# Fitting an antibody to a positively charged surface

How do you grip a surface crowded with lysine and arginine? Their tips are charged and comfortable in water, while their stems are greasy and flexible, so a binder must repay the cost of drying them and holding them still. That is the problem posed by our target, UniProt Q0ATU2.

Target sequence: MLDKKARIRTSREYRNVFEKGKRLSGRFLIIYYVENALDNNRFGFITNKKIGMAVIRNRIKRQLRAIVREYQGQVKNKHDIVLVARAGIGKSSFEGMEKDYIAIMKKAGLFARNANKID

Starting antibody Fv: VH: QVQLVQSGAEVKKPGASVKVSCKASGYTFTSYDINWVRQATGQGLEWMGWMNPNSGNTGYAQKFQGRVTMTRNTSISTAYMELSSLRSEDTAVYYCARDLGYDSGDFYFDYWGQGTTVTVSS VL: QSVLTQPPSVSAAPGQKVTISCSGSSSNIGNNYVSWYQQLPGTAPKLLIYDNNKRPSGIPDRFSGSKSGTSATLGITGLQTGDEADYYCGTWDSSLSAGYVFGGGTKLTVL

Predicted starting complex, target first:
């Protein structure tokens, strides 16, 4: 579970990222990201009704949080980052989501070091 | 109904560039990615890359990095693929294809253009 | 050189059944959804199956898809002469050179 300080919590915080941030799309995910004035990163997660029922959306959010937690130590600090699940993500594997996240974060220049794992 | 209509056939010399257009109709152009796929005569399908018409973001297959540029003009719902430093191996039919993008299910190509034949000969 | 392996050709008589295999790896078929495309002679490809086993509107139920492990299969029953085409599997490959990959294609002949 992400620390409370590492979470985007308010509608205003989300809106700031969407309005001022950069956008990159992967196969299963879209990220929006902007520099913040804090000494840490904050993450937000969006799943809409087109993904599926609430059980499915909650599973996807848990999986994305686990992925972000695994790599958060390698993310360049001082960024607000919102992950938006694309409609087809509910049919993806955990590994597929993870590799998509890694690819997008590398493409965005948000990793401080190479975060590739095996394979 | 959804249509992707491509520009006409091209004949080019080695070293030149080609730019193929793909005009979309029957849907919201900015809601779906456009992909480019080519097929040499008697050969299989080869994916070249994707382009998001809303942001202009792209992802190119490694083989085409540095030679391909995918763009769009959202005001006329048209996508473009430009391939530079042409060689005989680039002779193929080039297709644009819509993938399901942000609003849709998994990534697959549900509608295809009619194809554009590009011939590279000396 | 196709990342996904398909037989180069298959054939069967009208009214018969045929299957077309597509073999890949964990980075593609194993962890991603598979689609199938039909290409009739001289035409653009057409989506036949998506999400491993679903048919778009207008595709008859004699076309079916399945996936097991790192392999996918297209099934066609009640073969018609109009089914003579090339068939391609396709999926996302999540390896470091991430991108979409197609099988090498299978030519179906209806004899």

Every structure and binding effect here is a computed estimate awaiting experimental confirmation. Numbering is sequential along each chain. Each design modifies the parent sequence, meaning the best so far, and we begin with an antibody that has no reliable placement on the target.

## Design 1: heavy-chain N to W at position 57, S to H at 104, F to Q at 107; light-chain Y to W at 33, D to Q at 51

We cannot assign contacts to any of the original residues. These swaps are predicted to make the antibody bind no differently. Its placement stays uncertain, so we keep the starting sequence.

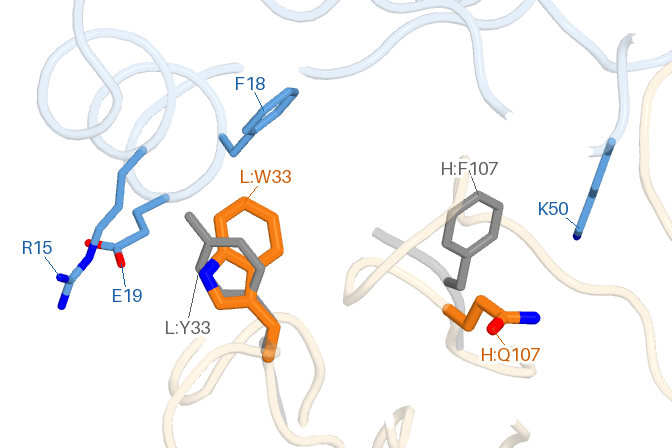
Light-chain Y to W at position 33 and heavy-chain F to Q at 107, old binder overlaid on the new pose, with old side chains gray, new ones orange, and target R15, F18, E19 and K50 blue. Each close-up shows one of several predicted models, with close polar atoms joined by dashes; the discussion ignores those that don't recur across predictions.

## Design 2: heavy-chain S to E at position 31, D to E at 106

These residues sit in CDR-H1 and CDR-H3, again without known partners. The computed outcome is no real change in binding. No convincing pose emerges, and both swaps are dropped.

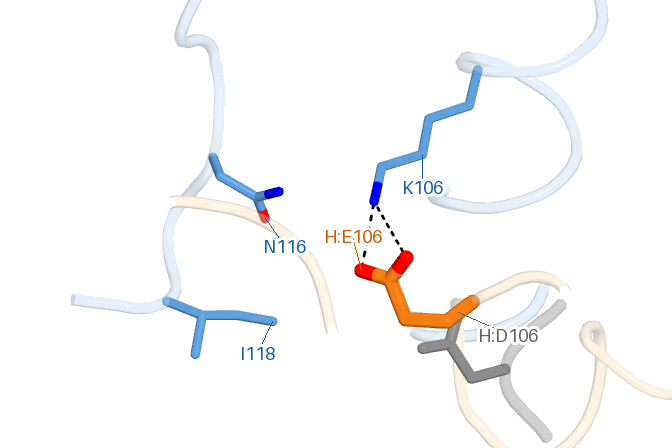
Heavy-chain D to E at position 106 with target K106, N116 and I118, old binder overlaid on the new pose.

## Design 3: heavy-chain Y to W at position 32, N to D at 54 and 57, D to E at 106; light-chain N to S at 31

These positions span all three heavy-chain loops and CDR-L1 of the still unplaced antibody. Predicted binding shows a large increase, and this becomes the parent sequence.

Now we have an interface to read. Heavy-chain D54, D57 and E106 form salt bridges with target R86, R23 and K106, respectively. D57 also rests against target L24 and hydrogen-bonds to the S25 backbone, while heavy-chain W32 leans on target R27. Light-chain S31 hydrogen-bonds with target N114 and N116.

Matching acids to bases plausibly helps, but no single swap earns the credit. Notice that E106 was also in design 2, where it did not suffice.

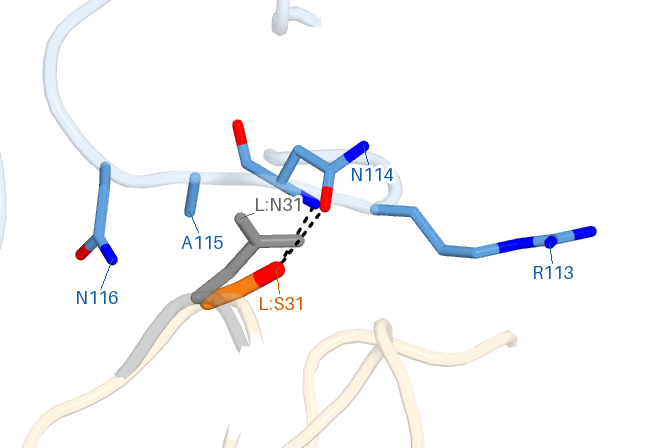
Light-chain N to S at position 31 with target R113 through N116, old binder overlaid on the new pose.

## Design 4: heavy-chain W to Y at position 32, G to T at 59

W32 lies against target R27, while G59, in CDR-H2, has no lasting contact. The pair is a predicted gain for binding, and we carry both forward.

Y32 only brushes R27, and T59 grazes target K107. Meanwhile, the backbone of heavy-chain S31 gains a hydrogen bond to R27. Perhaps the smaller ring lets its neighbor settle closer.

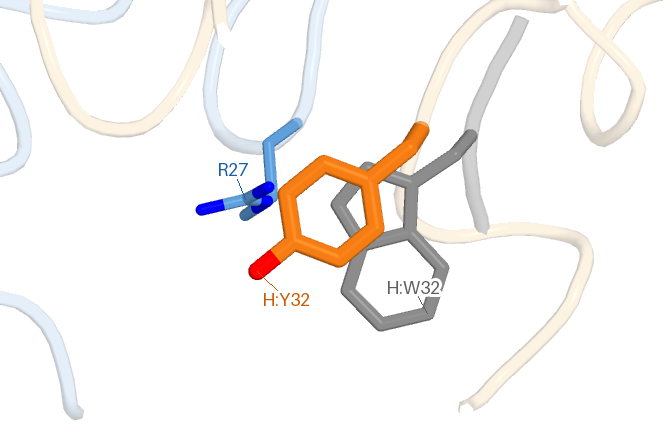
Heavy-chain W to Y at position 32 with target R27.

## Design 5: heavy-chain T to G at position 59, E to T at 106

T59 grazes target K107, and E106 pairs with target K106. In the model, these swaps make the antibody bind about the same, so the parent sequence stays.

G59 loses contact, and T106 scarcely reaches the lysine. The salt bridge may be worth little, or the swaps may offset each other.

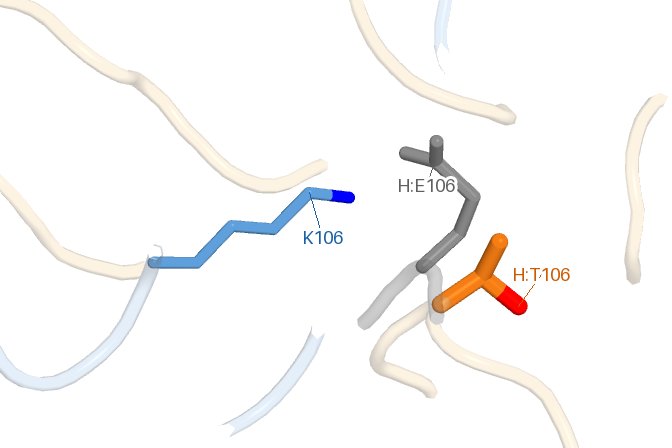
Heavy-chain E to T at position 106 with target K106.

## Design 6: heavy-chain T to G at position 59, L to Q at 100

T59 again starts beside target K107, while L100, in CDR-H3, has no regular partner. The predicted outcome is a slight gain in binding, and both swaps are kept.

Neither new residue holds the target, so contacts do not explain this.

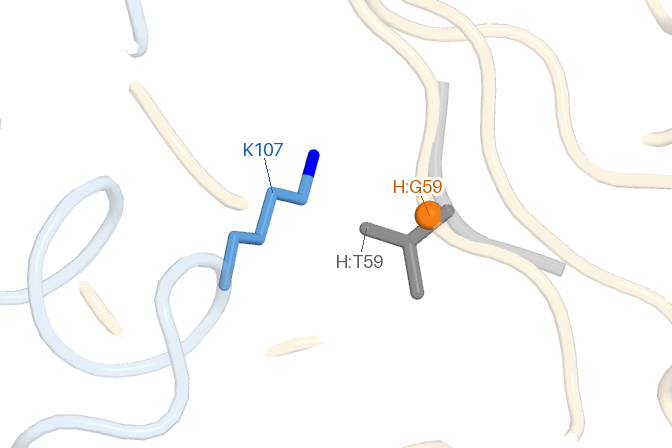
Heavy-chain T to G at position 59 with target K107.

## Design 7: heavy-chain N to S at position 35, Q to L at 100

Neither N35, in CDR-H1, nor Q100 consistently touches the target. Computed binding shows a large decrease, and we discard the swaps.

The antibody loses its reliable placement. Earlier designs docked with L100, so I suspect N35 supports the loops from within, although its swap is never tested alone.

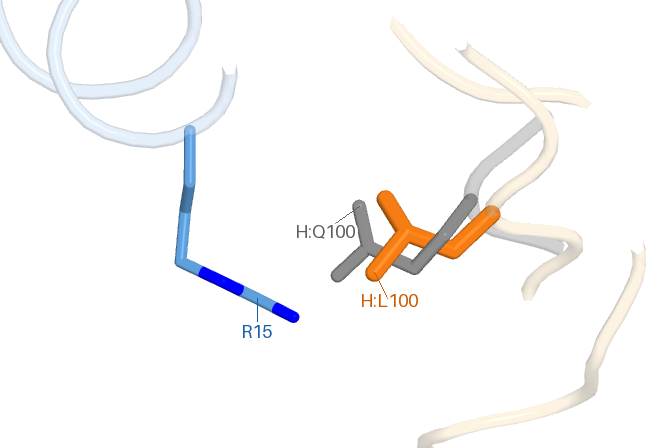
Heavy-chain Q to L at position 100 with target R15, old binder overlaid on the new pose.

## Design 8: heavy-chain S to T at position 55, Q to L at 100

S55, in CDR-H2, skims target R23 and S25, and Q100 has no steady partner. This combination is a predicted loss for binding, so the parent sequence stands.

T55 skims the same residues and L100 adds no contact, leaving no visible cause.

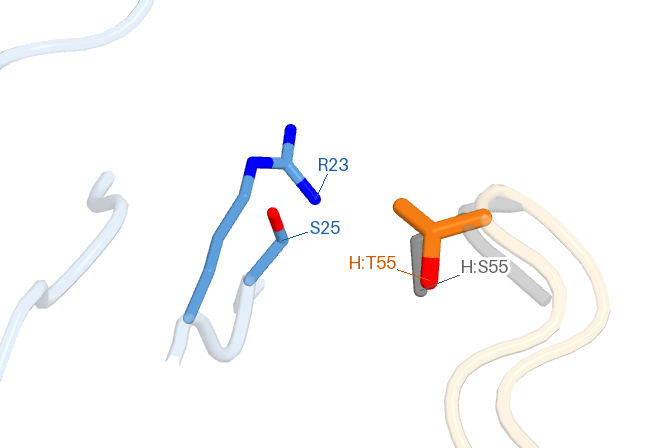
Heavy-chain S to T at position 55 with target R23 and S25.

## Design 9: heavy-chain Q to S at position 100; light-chain L to I at 96

Q100 makes no lasting contact, and L96, in CDR-L3, just reaches target K76. The swaps are expected to make the antibody bind better, and both enter the parent sequence.

Neither S100 nor I96 engages the target steadily. An effect on loop shape is possible, but the contacts cannot tell us.

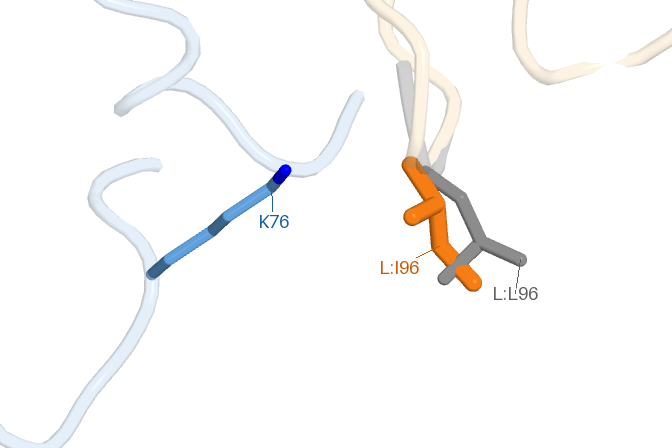
Light-chain L to I at position 96 with target K76.

## Design 10: heavy-chain Y to F at position 108; light-chain S to A at 31, I to L at 96

Only S31 has firm contacts, resting on target R113 and hydrogen-bonding with N114 and N116. The modelled outcome is a slight loss of binding, and nothing carries forward.

A31 keeps the packing but loses the hydrogen bonds, F108 stays unengaged, and L96 brushes target K76. The missing serine hydroxyl is a plausible contributor.

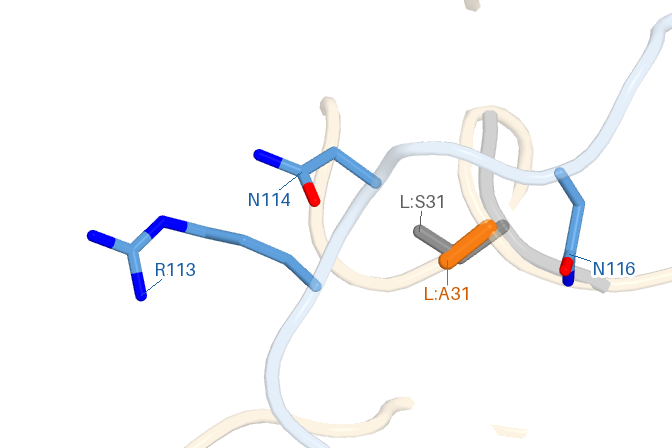
Light-chain S to A at position 31 with target R113, N114 and N116.

## Design 11: heavy-chain S to Y at position 55, S to L at 100; light-chain I to L at 96

S55 lightly touches target S25, while the others lack regular partners. Predicted binding decreases sharply, and we retain the parent sequence.

No trustworthy pose remains. Both leucines appeared in docked designs, which suggests that the bulky tyrosine crowds CDR-H2, though the leucines may add to the loss.

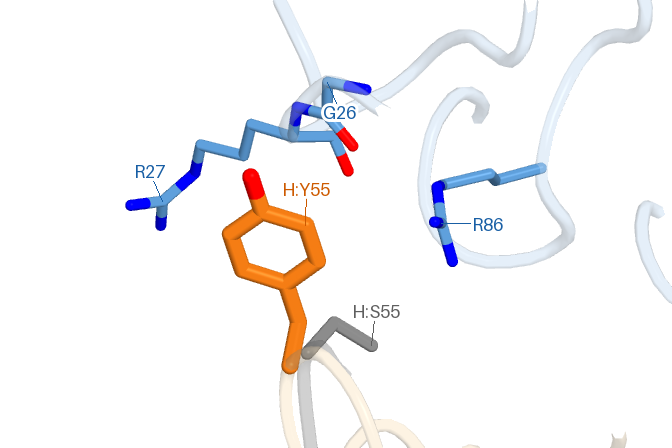
Heavy-chain S to Y at position 55 with target G26, R27 and R86, old binder overlaid on the new pose.

## Design 12: heavy-chain D to T at position 57

In this parent sequence, D57 sits against target L24 and hydrogen-bonds to the S25 backbone. The swap is a computed loss for binding and is not kept.

T57 only grazes target R23 and L24. Hydrogen bonds appear from heavy-chain Y102 to target S25 and between the light-chain S31 and target N116 backbones, but apparently fail to compensate. This lone swap suggests that aspartate fits the target's strand better than branched, neutral threonine.

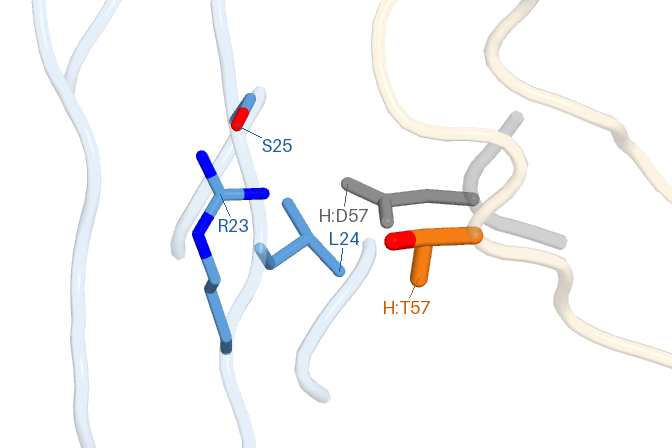
Heavy-chain D to T at position 57 with target R23, L24 and S25.

## Design 13: light-chain N to D at position 32, I to Y at 96

N32, in CDR-L1, hydrogen-bonds to target K106 and, through its backbone, to N116. I96 has no steady partner. The swaps are predicted to make the antibody bind slightly worse, so we drop them.

D32 forms a salt bridge with K106 but loses the N116 bond, and Y96 brushes target K76. Another acid may offer little because heavy-chain E106 already pairs with K106.

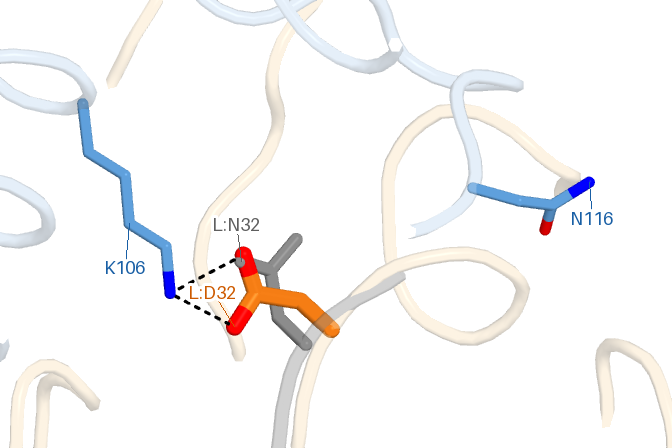
Light-chain N to D at position 32 with target K106 and N116.

## Design 14: heavy-chain S to L at position 100; light-chain S to D at 95, I to L at 96

Of these, only S95 reaches the target, faintly, at K76. The predicted outcome is a loss of binding, leaving the parent sequence unchanged.

No new residue makes lasting contact, and heavy-chain Y102 stops packing against target R27. Nearby L100 may shift CDR-H3, but we cannot separate the swaps.

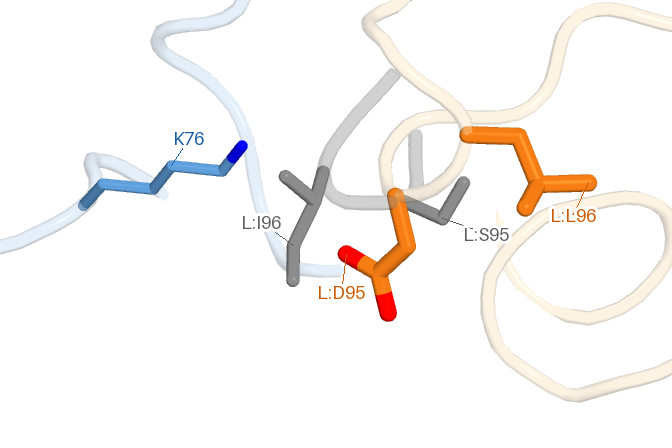
Light-chain S to D at position 95 and I to L at 96 with target K76.

## What this target wants from a binder

Design 9 is the best overall, with far better predicted binding than the start. It carries heavy-chain D54, D57, S100 and E106, plus light-chain S31 and I96.

Final sequence: VH: QVQLVQSGAEVKKPGASVKVSCKASGYTFTSYDINWVRQATGQGLEWMGWMNPDSGDTGYAQKFQGRVTMTRNTSISTAYMELSSLRSEDTAVYYCARDSGYDSGEFYFDYWGQGTTVTVSS VL: QSVLTQPPSVSAAPGQKVTISCSGSSSNIGSNYVSWYQQLPGTAPKLLIYDNNKRPSGIPDRFSGSKSGTSATLGITGLQTGDEADYYCGTWDSSISAGYVFGGGTKLTVL

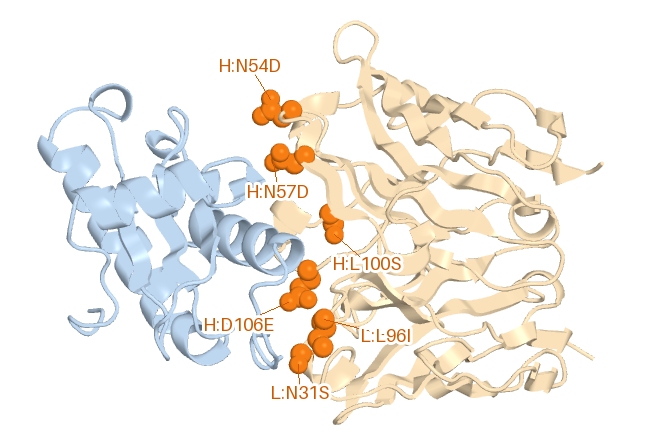
The final complex, target pale blue and binder pale orange, with side chains that differ from the start as orange spheres.

The predictions favor well-placed acids: heavy-chain D33 and D99 at target K107, D54 at target R86, D103 at target R27, and E106, perhaps dispensable, at target K106. Aromatic rings supply the packing, with heavy-chain W50, Y102 and F107 and light-chain W92 covering the target around L24, R27, A103, K106 and K107.

They also favor short polar side chains for hydrogen bonding, most clearly heavy-chain D57 at the target's S25 backbone, and more tentatively light-chain S31 and N32. Away from direct contact, they lean toward serine at heavy-chain position 100.

The predictions discourage threonine at heavy-chain position 57. Judging from combined swaps, they also discourage enlarging heavy-chain S55, replacing heavy-chain N35, and adding acids merely because a lysine is nearby.